An antibody Fv against a ubiquitin Mut7-C domain-containing protein

The binder covers a patch of β-strands and the neighbouring loops on a ubiquitin Mut7-C domain-containing protein from a Candidatus Rokubacteria bacterium. The strands present largely hydrophobic side chains, while the loops are rich in aspartate, arginine and glycine.

Target: MEPSRARDAHSPRRPSSRRRGPPVRRIRRTGRVQVRVEVRLFATLVSFLPPDSREGAAILEVPDHSTVSDVVRRLGIPADLDRVTLVNGLDSRPDDTLRSGDVLTVFPPLAGGR

Starting binder: VH: QVQLVQSGAEVKKPGESVKVSCKASGYTFTSGVIHWVRQAPGQGLEWMGWIIVGYGNTQYNEKFKGRVTITADKSTSTAYMELSSLRSEDTAVYYCARAHGDGFYWGQGTTVTVSS VL: DIQMTQSPSSLSASVGDRVTITCKASQNIRDRLAWYQQKPGKAPKLLISSATSLESGVPSRFSGSGSGTDFTLTISSLQPEDFATYFCQQGASIPITFGQGTKVEIK

Here is the predicted structure of the unmutated complex.
């Protein structure tokens, strides 16, 4: 059975904008800021996406300052598996950090031929 | 000897579409990404979108509101950008580009003139 | 969107002068910055990637520095072929954005 996944918005309340709870609740996760990264995986790598993925893509919430390497590892992609990683369509290094709104794309080097 | 060679200049009327081609050579086309960027006369550069050539997936700049379509033909090593519902402000030089590090190597550009 | 602001928008210089062009990002882009040279009627030519990495075949008189939000392109001794427009570009966030350009002219 497919486990349902990820939280629809991970936070039930509207993100920060309109919803204003008690001041203390706004900072209850002090020192830990999350960013949202879209991850697109291709070919055989699609199997590493979380179950709530759509069309080869998912949004991951990851800690601030997470790197390309951290996210690839979190997805479970083996370290010895050849892949190309791009951030926003440009070459990336394993230690490049990710920010909210970034698109991380990962695909095998011999893309897509049928 | 990486090269991106684009199709020739186009003159169009408002409301028409244009499709620009970009033939790649000197590298493995299917392992890369092609971007499209335009430059209006006397203005800066404006990113339009990209395609993952081997897989056909795209992402577009929201500014173009679904008017841009980027495609690729793996058998001819050619990427295409089609811009529909042309307006006079779409007059520009259109470039294809491939990523290299944090930047691009560029095609020679294709001038598209939109006038009534 | 990350805005890229260049200074100056134009400058006049003589052959042999040291030229400095700056680029400021509206958000921290770490080192994800490229510099281009563009001559009239030609495509941009990549000079520097990753803020400081000189591209193969680009003369050593060109150099880049900076990280975060403030970046500089330097031409240590301007040559006749260097009169052109120069652009910075960020690759940290979609949409990819460019500075408005700096035109370097003969004095």
């Amino acid at each position: 059975m497919e486990p349902s996944r990820a939280r629809d918005a991970h936070s039930p309340r509207r993100p920060s904008s309109r919803r204003r709870g008690p001041p203390v609740r706004r900072i209850r996760r002090t020192g830990r800021v999350q960013v949202r990264v879209e991850v697109r995986l291709f070919a055989t790598l699609v199997s590493f996406l979380p179950p709530d993925s759509r069309e080869g893509a998912a949004i991951l919430e990851v800690p601030d300052h997470s790197t390309v390497s951290d996210v690839v590892r979190r997805l479970g992609i083996p370290a010895d598996l050849d892949r190309v990683t791009l951030v926003n369509g440009l070459d990336s290094r394993p230690d490049d950090t990710l920010r909210s709104g970034d698109v991380l794309t990962v695909f095998p080097p011999l893309a897509g031929g049928r | 000897q990486v090269q991106l060679v684009q199709s020739g200049a186009e003159v169009k009327k408002p409301g028409e579409s244009v499709k620009v081609s970009c033939k790649a050579s000197g590298y493995t086309f299917t392992s890369g990404v092609i971007h499209w960027v335009r430059q209006a006369p006397g203005q800066g550069l404006e990113w339009m979108g990209w395609i993952i050539v081997g897989y056909g997936n795209t992402q577009y700049n929201e500014k173009f509101k679904g008017r841009v379509t980027i495609t690729a033909d793996k058998s001819t090593s050619t990427a295409y950008m089609e811009l529909s519902s042309l307006r006079s402000e779409d007059t520009a030089v259109y470039y294809c580009a491939r990523a290299h590090g944090d930047g691009f190597y560029w095609g020679q550009g294709t001038t598209v003139t939109v006038s009534s | 969107d990350i805005q890229m602001t260049q200074s100056p928008s134009s400058l006049s210089a003589s052959v042999g002068d040291r030229v400095t062009i700056t680029c400021k990002a509206s958000q921290n882009i770490r080192d994800r910055l490229a510099w281009y040279q563009q001559k009239p009627g030609k495509a941009p030519k990549l000079l520097i990637s990753s803020a400081t990495s000189l591209e193969s075949g680009v003369p050593s008189r060109f150099s880049g520095s900076g990280s975060g939000t403030d970046f500089t392109l330097t031409i240590s001794s301007l040559q006749p072929e260097d009169f052109a427009t120069y652009f910075c570009q960020q690759g940290a966030s979609i949409p990819i954005t460019f500075g408005q350009g700096t035109k370097v002219e003969i004095k």

Binder residues are marked HC (heavy chain) or LC (light chain), and unmarked residues belong to the target. Numbering is sequential along each chain. All structures and binding outcomes are computed, not measured in the lab.

1. The predicted call for HC G54A is that binding stays about level. Neither residue makes a steady target contact from this spot in CDR-H2, so the added methyl group seems to have little to gain or disturb. The starting design remains the current lead.

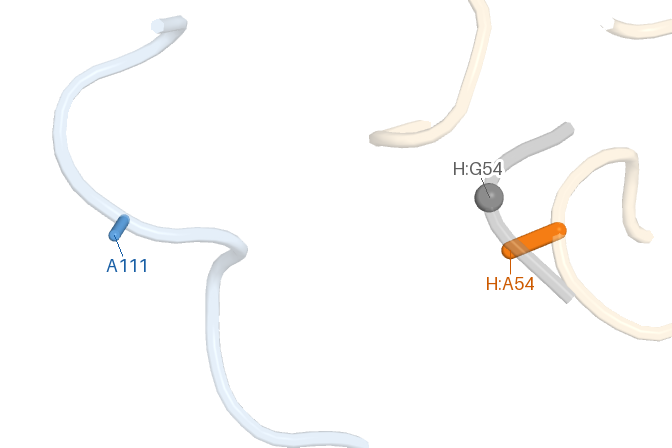
HC G54A near Ala111, with the old side chain in gray, the new one in orange and the target in blue. The close-ups each come from a single predicted structure, whose polar contacts are dashed; the text follows the consensus of the predictions, so the two can differ.

2. This round pairs HC N57S with LC S93G, and the predicted verdict is stabilizing for binding. HC Ser57 keeps the asparagine's contact with Phe42 and adds a hydrogen bond to Arg40. LC position 93 only grazes Asn88 and Asp102 either way, while LC Arg30 loses both a salt bridge to Asp96 and an unfavorable approach to Arg93. The new hydrogen bond is a plausible reason, though neither change is isolated. Both enter the current lead.

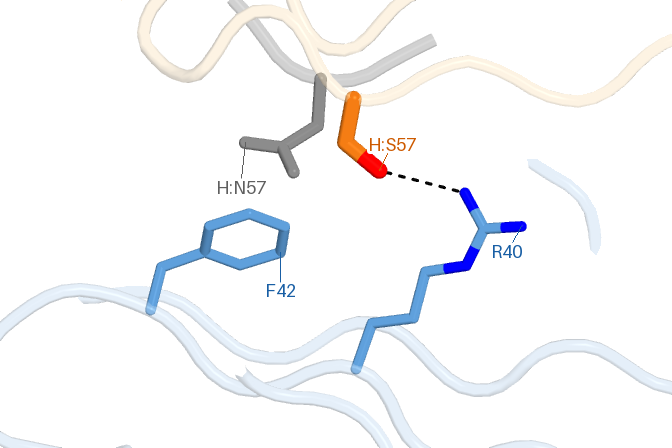
HC N57S beside Arg40 and Phe42.

3. On this prediction, HC V53I, HC S57N and LC G93S would make binding weaker. The last two undo the previous round, and Arg40 loses its hydrogen bonds to HC position 57 and the HC Thr58 backbone. HC position 53 makes no steady contact with either side chain, so the reversions are the likelier cause. The current lead stands.

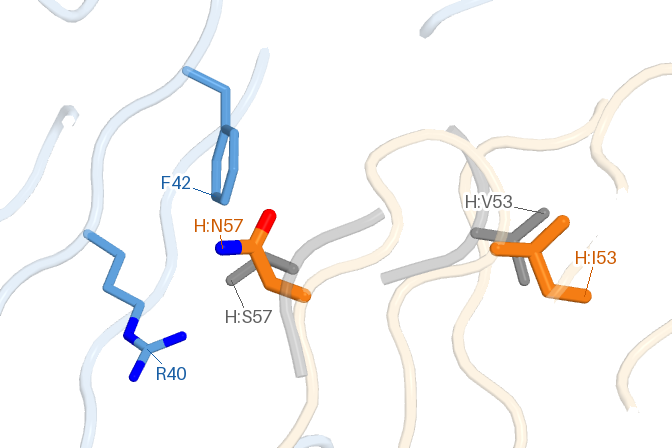
HC S57N and HC V53I, with Arg40 and Phe42.

4. Should HC S31F, HC S57R and LC I96V be adopted, the model has the target held far more weakly. In CDR-H1, HC Phe31 trades a hydrogen bond to the Leu110 backbone for packing on that residue. HC Arg57 puts positive charge beside Arg40, where serine had offered a hydrogen bond, and the shorter LC Val96 no longer reaches Leu90. Repulsion and lost packing may both contribute, and none is kept.

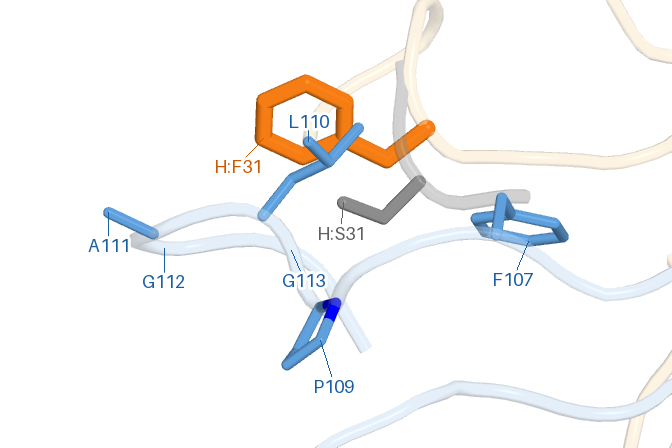
HC S31F with Phe107 and the stretch from Pro109 to Gly113.

5. If HC Y55R, HC G103N and LC D31R are made, predicted binding is much poorer. HC Arg55 still lies against Phe42 and Phe107, and HC position 103 only brushes Leu90 before and after. The clearest loss is in CDR-L1, where reversing the charge of LC Asp31 removes its salt bridge to Arg93. That is my main suspect, but the round cannot separate the three, and all are dropped.

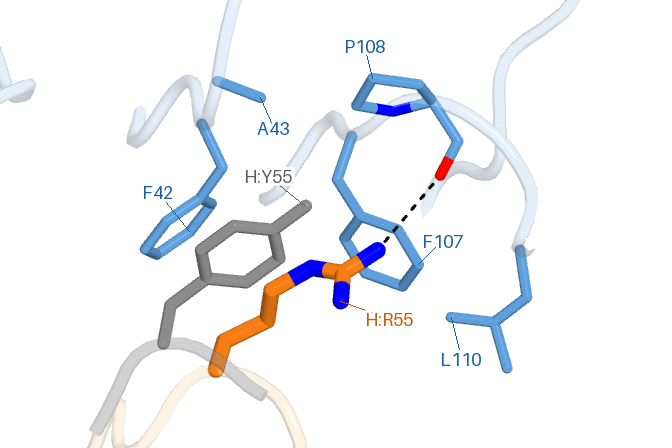
HC Y55R with Phe42, Ala43, Phe107 and Leu110.

6. With LC S50N, the binder is expected to bind about as tightly. The longer CDR-L2 side chain rests against Arg93, which serine hardly reached. Elsewhere, the LC Gly91 backbone gains a hydrogen bond to Asn88, while HC Thr58 loses its bond to Arg40 and HC Ile52 leaves Thr105. These shifts may cancel, and the current lead is unchanged.

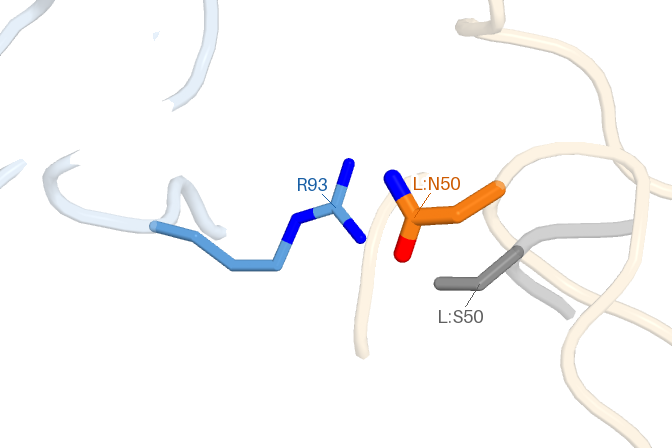
LC S50N beside Arg93.

7. For HC W50E with HC F104V, the computed call is that binding is sharply down. The model cannot place this variant with confidence, so there are no new contacts to read. In the current lead, HC Trp50 covers Asn88, Gly89 and Val103, and HC Phe104 packs against Leu90. Removing both rings probably hollows out the centre of the interface, and both changes are discarded.

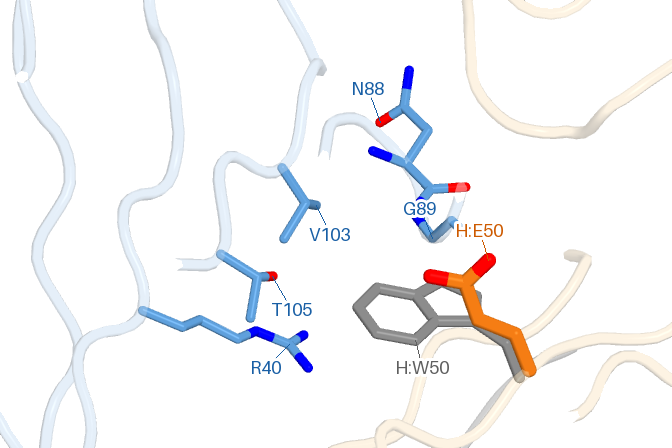
HC W50E laid onto the earlier design's pose, with Asn88, Gly89 and Val103.

8. Next come HC D102G and LC R32K, with a predicted verdict of destabilizing. LC Lys32 preserves the salt bridge to Asp96 but lacks the arginine's hydrogen bond to the Asp91 backbone. HC position 102 has little target contact either way, yet neighbouring HC Gly101 loses its backbone-to-backbone bond with Asp91. Lysine may lack the reach of a guanidinium group, or the extra glycine may loosen CDR-H3. Neither is kept.

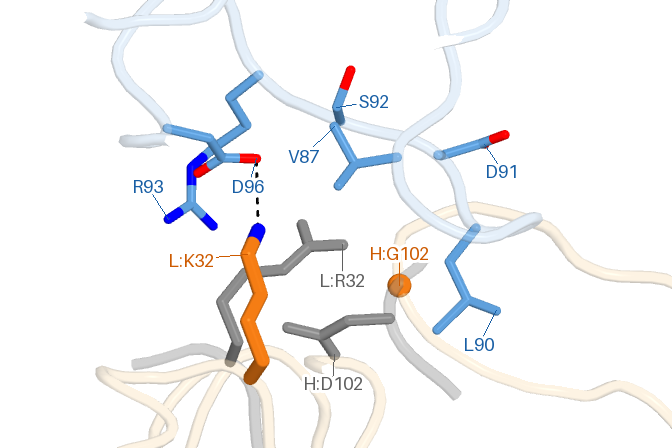
LC R32K and HC D102G, with Leu90, Asp91, Arg93 and Asp96.

9. On this prediction, HC A99S would leave binding little different. The serine, in CDR-H3, keeps the alanine's contact with Leu90 and adds a hydrogen bond to Asp91. The contacts do not explain why this earns nothing, though the bond may only repay the cost of taking a hydroxyl out of water. The current lead retains alanine.

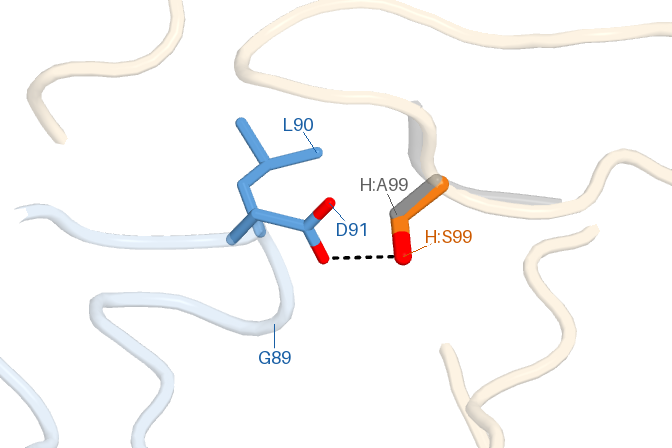
HC A99S with Gly89, Leu90 and Asp91, the old binder laid onto the new pose.

10. Should LC I94N be adopted, the target is predicted to be held far more tightly. The CDR-L3 isoleucine packed against Asn88 and Val103. Asparagine gives up Val103, stays on Asn88 and hydrogen bonds to the backbone of Gly101. This is a lone change, so the gain is its own, probably because an amide can satisfy a backbone group that a hydrocarbon cannot. It joins the current lead.

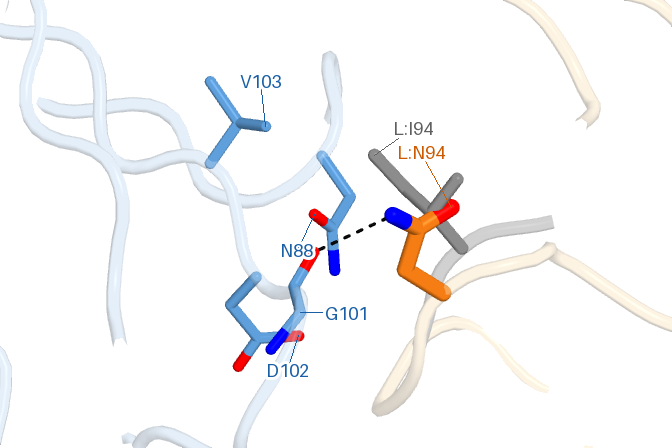
LC I94N among Asn88, Gly101, Asp102 and Val103.

11. If HC S31N, HC V33A and LC G91K are made, modelled binding is comparable. HC Asn31 reaches Pro109 and hydrogen bonds to the Leu110 backbone, and HC Ala33 stays on Gly89. LC Lys91 packs against Leu90 and bonds to the Asp91 backbone. However, HC Gly101 loses its backbone-to-backbone bond with Asp91, and HC Ile52 comes off Leu86. It looks like an even exchange, and the current lead stays.

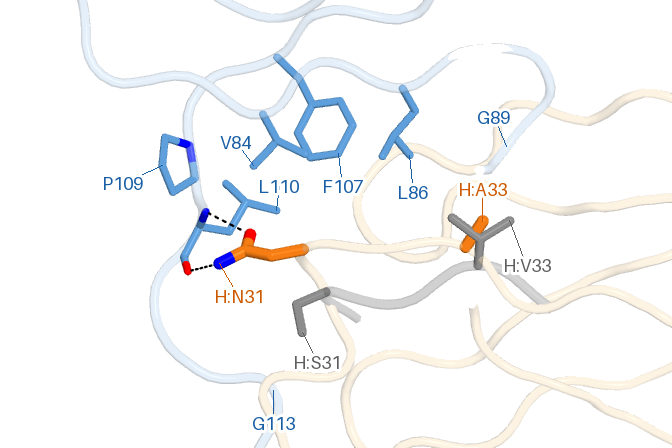
HC S31N and HC V33A, with Leu86, Gly89, Pro109 and Leu110.

12. With HC Y55F and LC G93K, the binder is expected to bind less tightly. HC Phe55 keeps Phe42, Phe107 and Leu110, losing only Ala43. LC Lys93 now lies against Arg99, which loses a hydrogen bond to LC Gln27. A long, positive side chain beside an arginine seems the more probable liability, although the pair is not separated here. Neither is carried forward.

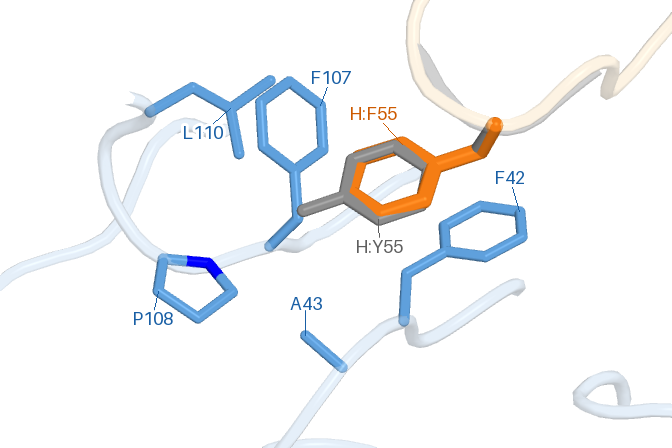
HC Y55F with Phe42, Ala43, Phe107 and Leu110.

13. The predicted call for HC I52Y, HC Y55D and LC R32Y is that binding is down steeply. The binder shifts on the target. HC Tyr52 leaves Leu86 and Thr105 to lie on Phe42 and Phe107, while HC Asp55 retains only Phe42. LC Tyr32 swaps the Asp96 salt bridge for a hydrogen bond and loses the Asp91 backbone. With both the hydrophobic patch and the charged loop disturbed, blame cannot be assigned, and all three are dropped.

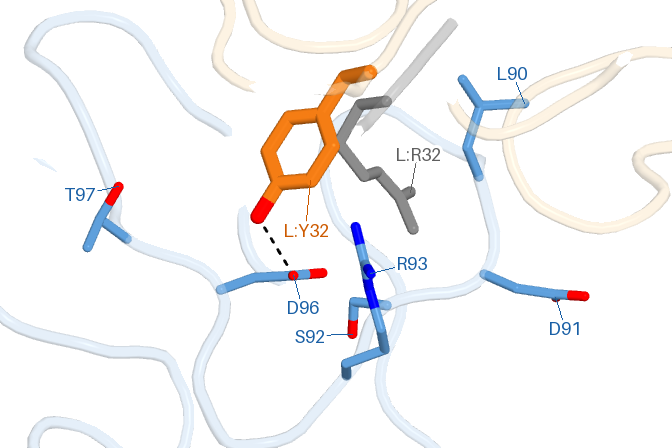
LC R32Y with Asp91, Arg93 and Asp96.

14. For HC W50S, LC I29V and LC G91M, the computed verdict is strongly destabilizing. HC Ser50 loses the tryptophan's packing on Asn88, Gly89 and Val103 and its hydrogen bond to the Asn88 backbone. Nearby, HC Ser57 and HC Gln59 let go of Arg40. LC position 29 remains marginal at Arg99, and LC Met91 gains contact with Leu90. Together with round 7, this points to the missing tryptophan, though it is never changed alone. The current lead is kept.

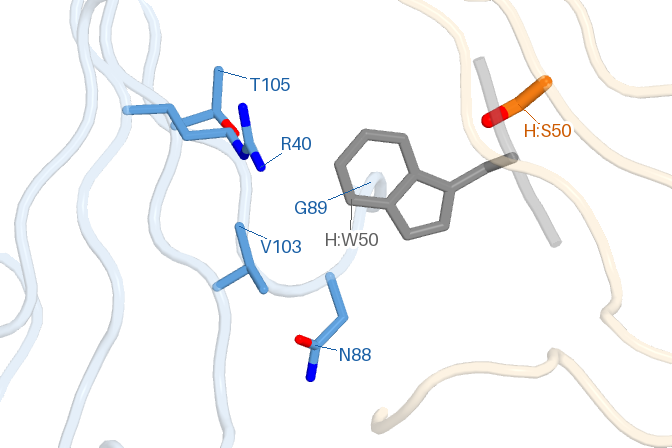
HC W50S with Arg40, Asn88, Gly89 and Val103.

15. On this prediction, HC Y55R alone would make binding about the same. Arginine gives up Ala43, Phe107 and Leu110 but keeps Phe42 and hydrogen bonds to the Pro108 backbone, which may compensate. A ring is apparently not essential here, and the loss in round 5, on an earlier lead, more likely came from the other changes. The current lead keeps tyrosine.

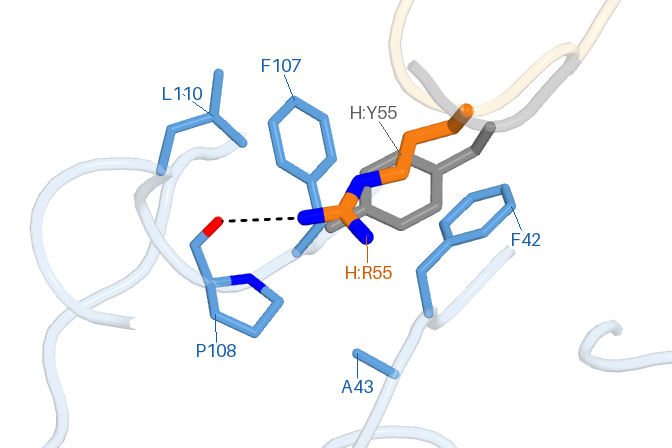
HC Y55R with Phe42, Phe107, Pro108 and Leu110.

16. Should HC I52V, HC G54A and HC Y55F be adopted, the model has the target held more tightly. HC Val52 keeps Leu86 but withdraws from Thr105 and Phe107, and HC Val33 gains contact with Leu86. HC Ala54 grazes Leu110, while HC Phe55 covers Phe42, Phe107 and Leu110. CDR-H2 may simply seat better, but the contacts give no clear explanation and no single change can take the credit. The result does strengthen the suspicion of LC Lys93 in round 12. All three enter the current lead.

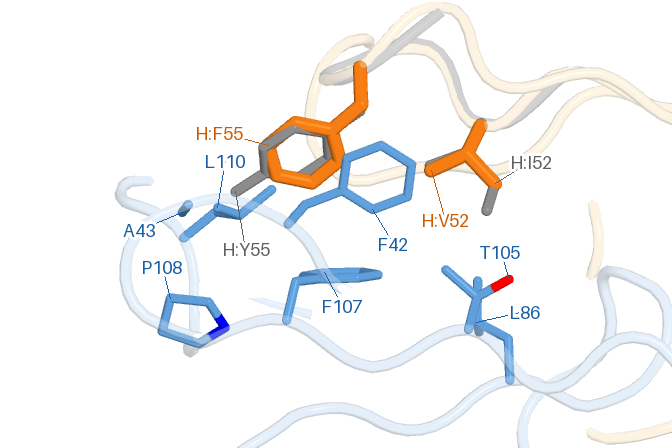
HC Y55F and HC I52V, with Phe42, Leu86, Thr105, Phe107 and Leu110.

17. If HC G32N, HC F55G and LC N94S are made, binding is predicted to be far poorer. HC Asn32 gains a hydrogen bond to Arg114, but HC Gly55 leaves Phe107 and Leu110 and scarcely meets Phe42. LC Ser94 stays on Asn88 without the bond to Gly101, presumably because it is too short. Either loss could outweigh the gain, and none of the changes is kept.

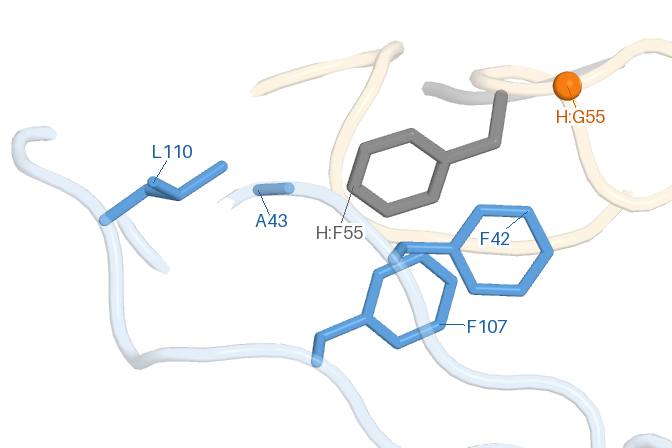
HC F55G with Phe42, Ala43, Phe107 and Leu110.

The best design overall comes from round 16 and carries HC I52V, HC G54A, HC Y55F, HC N57S, LC S93G and LC I94N. Its interface is confidently modelled, and it is predicted to bind far better than the start.

Final binder: VH: QVQLVQSGAEVKKPGESVKVSCKASGYTFTSGVIHWVRQAPGQGLEWMGWIVVAFGSTQYNEKFKGRVTITADKSTSTAYMELSSLRSEDTAVYYCARAHGDGFYWGQGTTVTVSS VL: DIQMTQSPSSLSASVGDRVTITCKASQNIRDRLAWYQQKPGKAPKLLISSATSLESGVPSRFSGSGSGTDFTLTISSLQPEDFATYFCQQGAGNPITFGQGTKVEIK

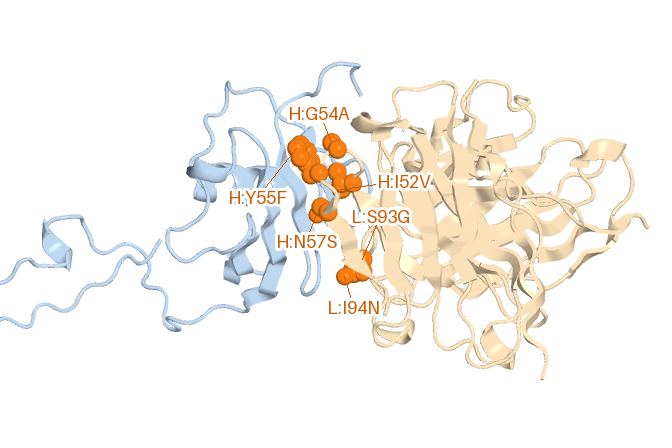
The final complex, with the target in pale blue, the binder in pale orange and side chains that differ from the start as orange spheres.

The predictions favor a hydrophobic centre on the binder, with HC Trp50 over Asn88, Gly89 and Val103, and HC Phe104 and LC Ile96 against Leu90. The Phe42 and Phe107 patch suits a modest aliphatic residue at HC position 52 and a large side chain at HC position 55, where phenylalanine, tyrosine and arginine are all tolerated. Around these, the model prefers well-placed polar groups: above all LC Asn94 at the Gly101 backbone, and probably HC Ser57 at Arg40. The charged loop appears to want LC Asp31 facing Arg93, LC Arg32 spanning Asp91 and Asp96, and the HC Gly101 backbone at Asp91.

They disfavor designs that shrink the central aromatics, put glycine or aspartate at HC position 55, replace LC Arg32, or add positive charge near Arg40, Arg93 or Arg99. These warnings all come from combined changes, so they are less certain than the predicted gain from LC I94N.